# Side-chain replacements in a minibinder against a rhodanese-like protein

The target was a rhodanese-like domain-containing protein from Bacteroidota. Its binding site was a small hydrophobic patch of proline, leucine and alanine on a helix, bordered by polar and charged residues.

Target sequence: MLNEAIKAFRCEELRELMHKEGEDIELVDIRRAADFCEGFIPGSVFLGLTGQFKEYASALLHPRRQIILVAPEGELEPGLALLSEAGLANIAGYVKGGLEAWKELGDPRDMIINVDAGEMAMDIPFDKNLVVLDVRQRWEFAEGHVQGAVNLPVAEMKDPLNIAQFDERDNLYLHSAYGYRSVIAASLLKIQGYHNLRNVTGGWDSIQHTRGIKIEKESASLN

The binder had 65 residues, folded into a helix and four strands.

Starting sequence: MYVPTDRREVRISREQAERLFRRMLRQGSRDWFRVNKRLLFILRIEELPSGDVIIEYEIWEPEDR

Co-folded model of the target and the binder:
């Protein structure tokens, strides 16, 4: 049931629509996290198919908003199927020619700066505005996290009040467990106008093994 | 010109609330802040025994876009 009412939006048409009806539209990029970070259509939410797509699509996308997909060739149909399985039926279409068509127009692309855990370790002591933003679940955070990190599970970021604690002075270094959720979080922050951010590649898996980063855990598990 | 478009309630941790209030003080406001093109007006603050904070707030958006 994927063959009807799926419109191929031209990039010029998409640009106009986003200006006019941005609150009613979710531009959803289903590519891989690394490719998204290298360049994406401004205003896109990252929800890559190769991760926990259904969980976060259900948690983050509003059922009443129209979804427009940015997909690589050959992945449109799998993306549509997964959205349907997640109960998201308000699909308006996809971007004709995907990111490549956007690039050919010469329109601006956004990007997410990646750093590794070693780079974060070197920056922490020298940047008083650096905020480690841990977007894992609270139970993951409780089991171990960077000293002084702020925990904001990515699913809670759909509420703008939860993001409001940050402003333009904060240098956000985002991480998740492995780098999927943190790219989602980065895309959500970008949509809300927070651009001073970096994604920590390798996430907690890399951070917990990096010399120079102080780790702490919650005292909830007393013995 | 801004008009109200939504009203929400959220539970946040003490740490999140402290960061939010510090941001409001830096901006010189007592009950609102700007997120992107929207204004969020705090209507109610309730501190729970756990230290978490319930915030009821209203979203205001520009009328003419």
């Amino acid at each position: 049931m994927l063959n009807e009412a799926i419109k191929a939006f031209r990039c010029e048409e998409l640009r106009e629509l986003m200006h006019k009806e941005g609150e009613d539209i979710e531009l959803v990029d289903i590519r891989r996290a690394a490719d998204f970070c290298e360049g994406f259509i401004p205003g896109s939410v990252f929800l890559g198919l190769t991760g926990q797509f259904k969980e976060y699509a259900s948690a983050l996308l509003h059922p009443r908003r129209q979804i427009i997909l940015v997909a690589p060739e050959g992945e449109l149909e799998p993306g549509l199927a997964l959205l349907s399985e997640a109960g998201l039926a308000n699909i308006a279409g996809y971007v004709k020619g995907g990111l490549e068509a956007w690039k050919e127009l010469g329109d601006p692309r956004d990007m997410i700066i990646n750093v590794d855990a070693g780079e974060m370790a070197m920056d922490i002591p020298f940047d008083k505005n650096l905020v480690v933003l841990d977007v894992r679940q609270r139970w993951e955070f409780a089991e171990g996290h960077v000293q002084g990190a702020v925990n904001l599970p990515v699913a809670e970021m759909k509420d703008p009040l939860n993001i409001a604690q940050f402003d333009e002075r904060d240098n956000l270094y985002l991480h998740s467990a492995y780098g999927y959720r943190s790219v989602i979080a980065a895309s959500l922050l970008k949509i809300q106008g927070y651009h001073n951010l970096r994604n920590v590649t390798g996430g907690w898996d890399s951070i917990q093994h990096t010399r120079g980063i102080k780790i702490e855990k919650e005292s909830a598990s007393l013995n | 010109m801004y008009v109200p478009t939504d009203r929400r309630e959220v539970r946040i941790s003490r740490e999140q609330a402290e960061r939010l209030f510090r941001r409001m003080l830096r901006q010189g406001s007592r009950d609102w802040f700007r997120v992107n093109k929207r204004l969020l007006f705090i209507l109610r603050i309730e501190e729970l025994p756990s230290g978490d904070v319930i915030i009821e707030y209203e979203i205001w958006e520009p009328e003419d876009r």

Every structure here was predicted, and every binding outcome was computed from those structures rather than measured. Each design was made from the running best and compared with it.

## Design 1: R8V and R19H

Binder R8, on the first strand, only grazed target K158, D159 and P160. R19, on the helix, lay against target Q165 and F166 and formed a salt bridge with D170. When R8V and R19H were applied, predicted binding went down.

The variant could not be placed reliably on the target. A short, mostly neutral histidine would probably lose the salt bridge, although the two effects were not separated. The starting design remained the running best.

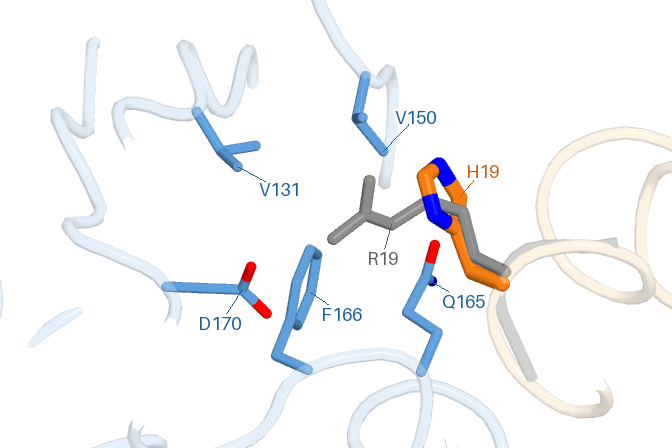
R19H, laid onto the earlier design's pose, with the old side chain gray, the new one orange, and target residues including Q165, F166 and D170 blue. Here and below, any dashes link polar atoms that lie close in one sampled model; only those that persist from model to model count as bonds in the text.

## Design 2: S13P and Q16S

Binder S13, in the loop before the helix, had no steady partner, while Q16, on the helix, rested against target Q165. Upon replacement with S13P and Q16S, the complex was predicted to form more readily.

P13 met target R138, S16 hydrogen-bonded to Q165, and binder L20 also reached Q165. Proline may have stiffened the loop, and the smaller serine may have let the helix settle closer. Both were carried forward, with the credit unresolved.

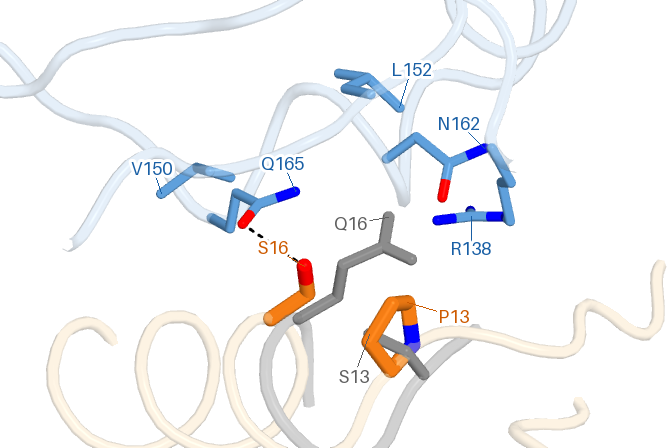
Q16S and S13P, with target R138, N162 and Q165.

## Design 3: V35Y

Binder V35, on the second strand, touched target A164. The V35Y variant was a weaker predicted binder than the running best.

No dependable bound arrangement emerged. Tyrosine was probably too large for a space that suited a compact, branched side chain, and valine stayed.

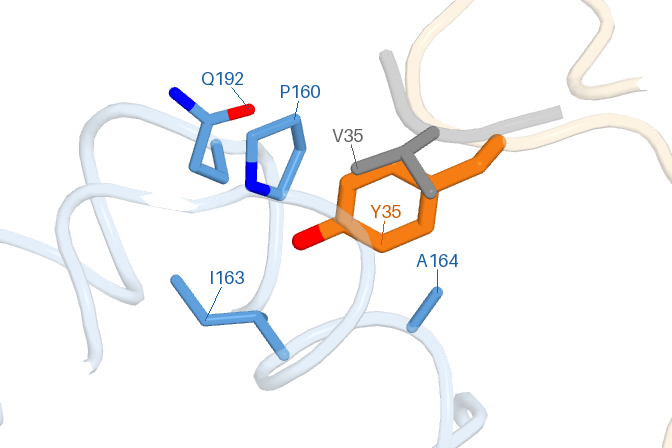
V35Y, with target P160, A164 and Q192.

## Design 4: R23Y and L40Y

On the binder's helix, R23 contacted target D167 and hydrogen-bonded to Y194 and the backbone of A164. Binder L40, on the third strand, covered target P160 and L161. Once R23Y and L40Y were made, the modelled interaction was severely undermined.

The variant's position was too uncertain to read contacts from. Tyrosine may have failed to reproduce arginine's hydrogen bonds, crowded the hydrophobic patch at position 40, or both. Neither replacement was kept.

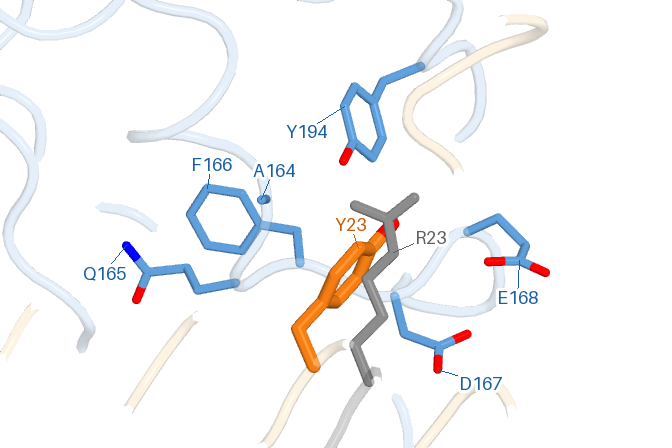
R23Y, with target A164, D167 and Y194.

## Design 5: R26H

Binder R26, on the helix, formed a salt bridge with target D167 but also lay against the positively charged R169. According to the structural model, R26H left binding essentially unaffected.

H26 stayed against R169 and hydrogen-bonded to it. Losing the salt bridge was plausibly balanced by the new bond and relief from repulsion. The running best kept R26.

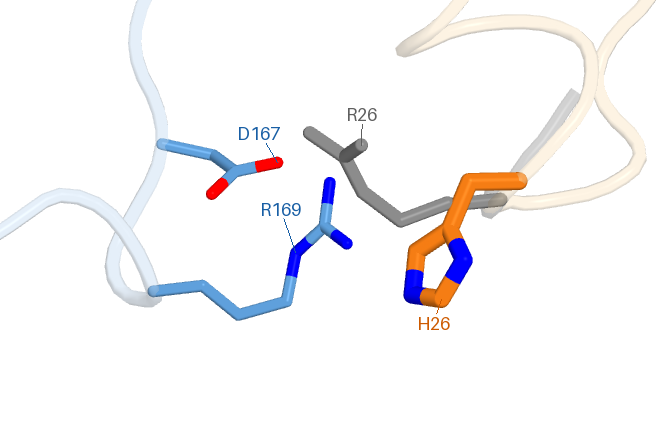
R26H, with target D167 and R169.

## Design 6: R26K and L40W

Binder R26 again started beside target D167 and R169, and L40 against P160 and L161. When R26K and L40W were applied, predicted binding fell sharply.

The model found no convincing placement. Lysine preserves the positive charge, whereas tryptophan adds considerable bulk, so crowding at position 40 was a reasonable suspicion. However, L40 was never replaced alone. The pair was dropped.

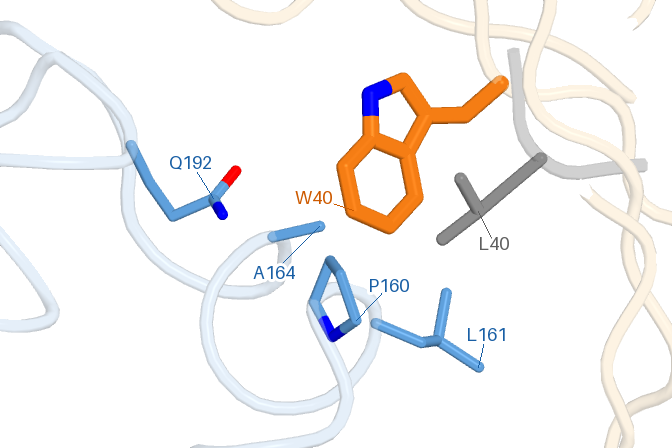
L40W, with target P160, L161 and A164.

## Design 7: R8N

Binder R8 skimmed target K158, D159 and P160 at the edge of the site. Upon the R8N replacement, the complex was predicted to form about as readily as before.

N8 brushed only D159. Such light contacts apparently contributed little, which also pointed to R19H as the likelier problem in design 1, though valine and asparagine need not behave alike. R8 was retained.

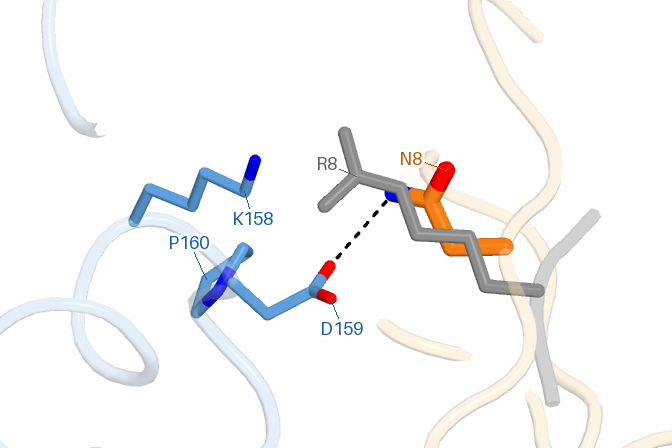
R8N, with target K158, D159 and P160.

## Design 8: R26Q and N36H

Binder R26 faced the opposite charges of target D167 and R169, while N36, in a loop, leaned on target Q192. The variant carrying R26Q and N36H was much like the running best in predicted binding.

Q26 had no lasting contact, H36 touched target Q192 and G193, and binder R23 lost its hydrogen bond to target Y194. Small gains and losses may have cancelled, and the salt bridge at position 26 again looked dispensable. Neither replacement was adopted.

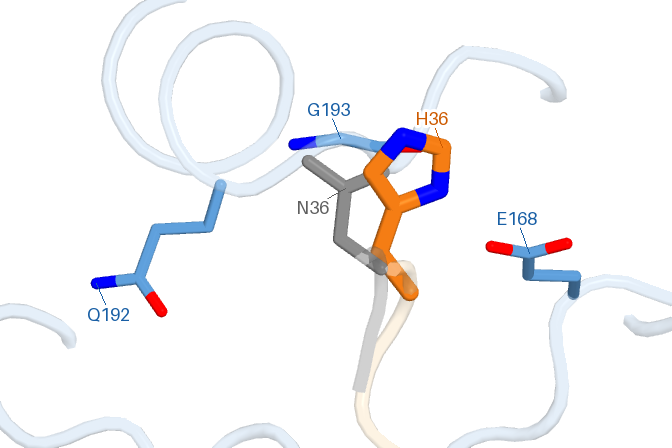
N36H, with the old binder laid onto the new pose, beside target E168, Q192 and G193.

## Design 9: I59Y

Binder I59, on the fourth strand, only just reached target P160. Once I59Y was made, the computed interaction was weakened.

Y59 sat more fully against P160, so the contacts did not explain the loss. Added contact alone was no guarantee of improvement, and I59 stayed.

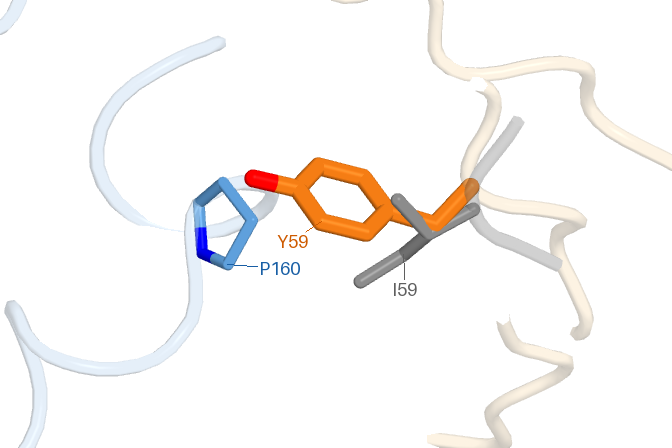
I59Y, with target P160.

## Design 10: R38M

In the running best, binder R38 on the third strand made only glancing contact with target P160. According to the structural model, R38M increased binding.

M38 settled against P160. A flexible, nonpolar methionine probably suited the proline ring better than arginine, whose charge is costly to remove from water. R38M was carried forward.

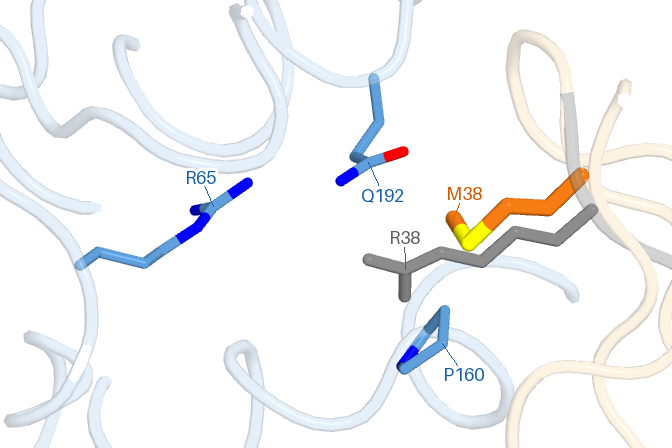
R38M, with target R65, P160 and Q192.

## Design 11: I12M

Binder I12, on the first strand, by now only brushed target N162. When I12M was applied, predicted binding went up.

M12 lay against target L161 and N162, and binder I42 also gained contact with L161. The longer, unbranched side chain likely reached surface that isoleucine could not. I12M joined the running best.

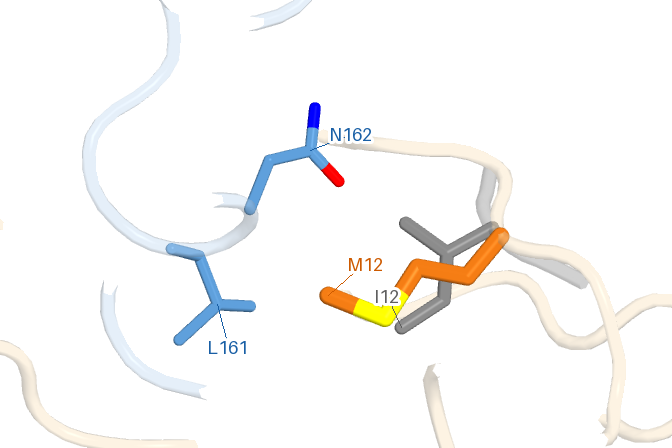
I12M, with target L161 and N162.

## Design 12: F33I and D64R

Binder F33, on the second strand, contacted target L161 and A164, while D64, in the terminal loop, had no regular partner. With F33I and D64R, the complex was predicted to form more readily.

I33 kept only A164, and R64 formed a salt bridge with target D24. Binder V10 lost contact with L161, and binder N36 lost its hydrogen bond to the backbone of target I191. The new charge pair, a better fit for the smaller side chain, or both may have outweighed these losses. Both replacements were kept.

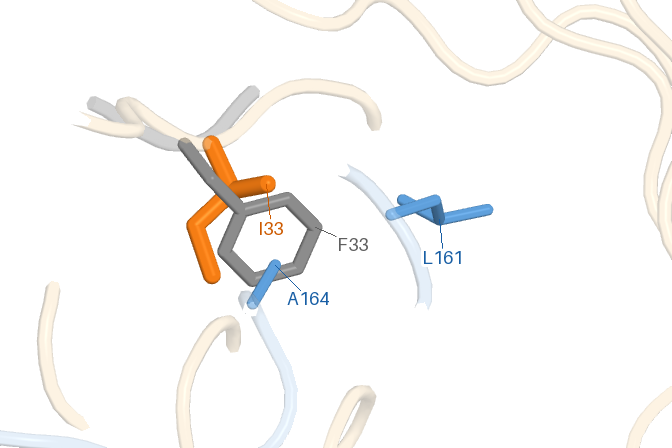
F33I, with target L161 and A164.

## Design 13: V10K and M38Q

Binder V10, on the first strand, rested on target D159, and M38 on target P160. The variant with V10K and M38Q was predicted to be a far weaker binder than the running best.

K10 touched L161 and formed a salt bridge with D159, but Q38 merely grazed P160 and Q192. Binder N36 regained its bond to target I191, while R8 lost a hydrogen bond to the backbone of target K158 and P13 left R138. Poorer nonpolar cover of P160, or a charge beside L161, could have cost more than the salt bridge supplied. Both replacements were discarded.

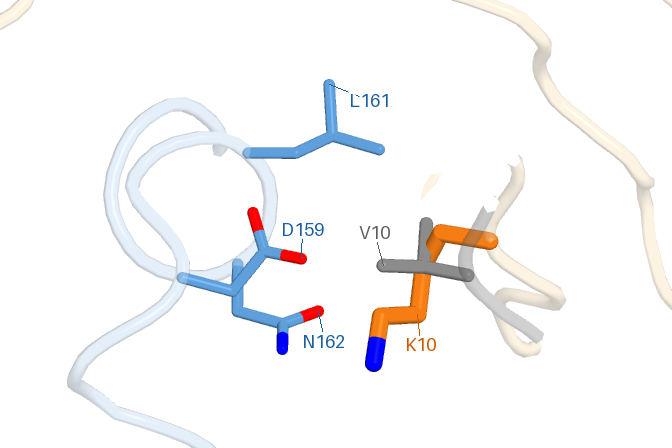
V10K, with target D159, L161 and N162.

## Design 14: L20S and R64E

On the binder's helix, L20 spanned target L161, A164 and Q165, while binder R64 paired with target D24. Once L20S and R64E were made, the modelled interaction was greatly undermined.

S20 scarcely reached Q165, and E64 sat near the like charge of target E23. Binder F21 gained contact with L161, but V10 left D159, and R23 lost its hydrogen bonds to the target backbone at A164 and F166. Lost hydrophobic contact and charge repulsion were both plausible causes. The running best stood.

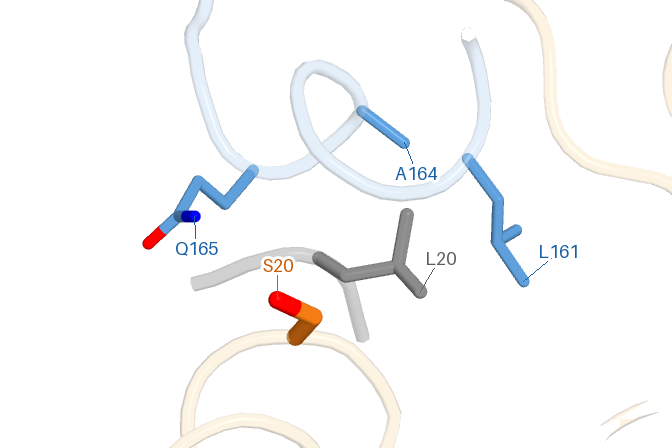
L20S, with target L161, A164 and Q165.

## Design 15: V10I and P13S

Binder V10 touched target D159, and P13 touched target R138. According to the structural model, V10I with P13S left binding about the same.

I10 reached both D159 and L161, while S13 kept only faint contact with R138. The changes may have offset each other, or each may have mattered little. Neither was kept.

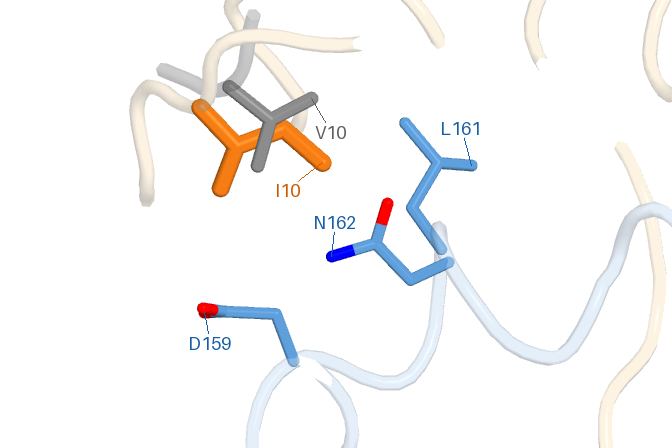
V10I, with target D159, L161 and N162.

## The final design: I12M, S13P, Q16S, F33I, R38M and D64R

Design 12 was the best overall, with a confidently modelled interface and far better predicted binding than the start.

Final sequence: MYVPTDRREVRMPRESAERLFRRMLRQGSRDWIRVNKMLLFILRIEELPSGDVIIEYEIWEPERR

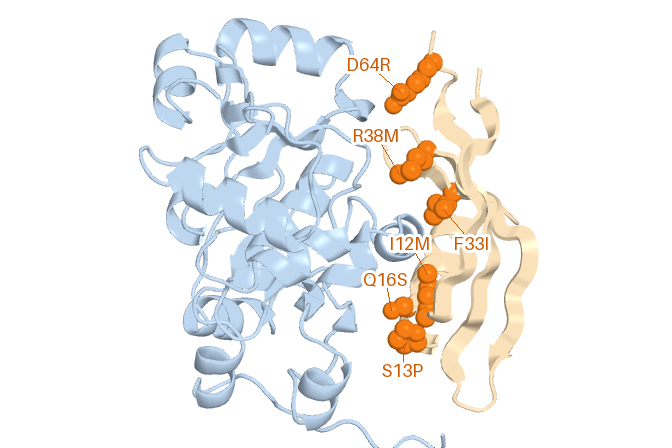
The whole final complex, with the target pale blue, the binder pale orange, and side chains that differ from the start as orange spheres.

## What this target wanted from a binder

The predictions favored medium-sized nonpolar side chains around target P160, L161 and A164. Binder M12, L20, L40, I42 and I55 gathered around L161 alongside Y57; M38, L40 and I59 covered P160; and L20, I33 and V35 met A164. Methionines at positions 12 and 38 had the clearest support, because each improved predicted binding alone.

Around that patch, the favored design used polar partners: S16 for target Q165, R23 for the backbone of A164 and F166, and positive R19, K37 and R64 for acidic D170, E23 and D24, respectively. Binder position 8 tolerated asparagine, and position 26 tolerated histidine or, alongside N36H, glutamine.

The predictions argued against tyrosine at binder positions 35 and 59. Paired replacements also suggested, less certainly, avoiding aromatic residues at 23 and 40, histidine at 19, polar residues at 20 and 38, lysine at 10 and a negative charge at 64.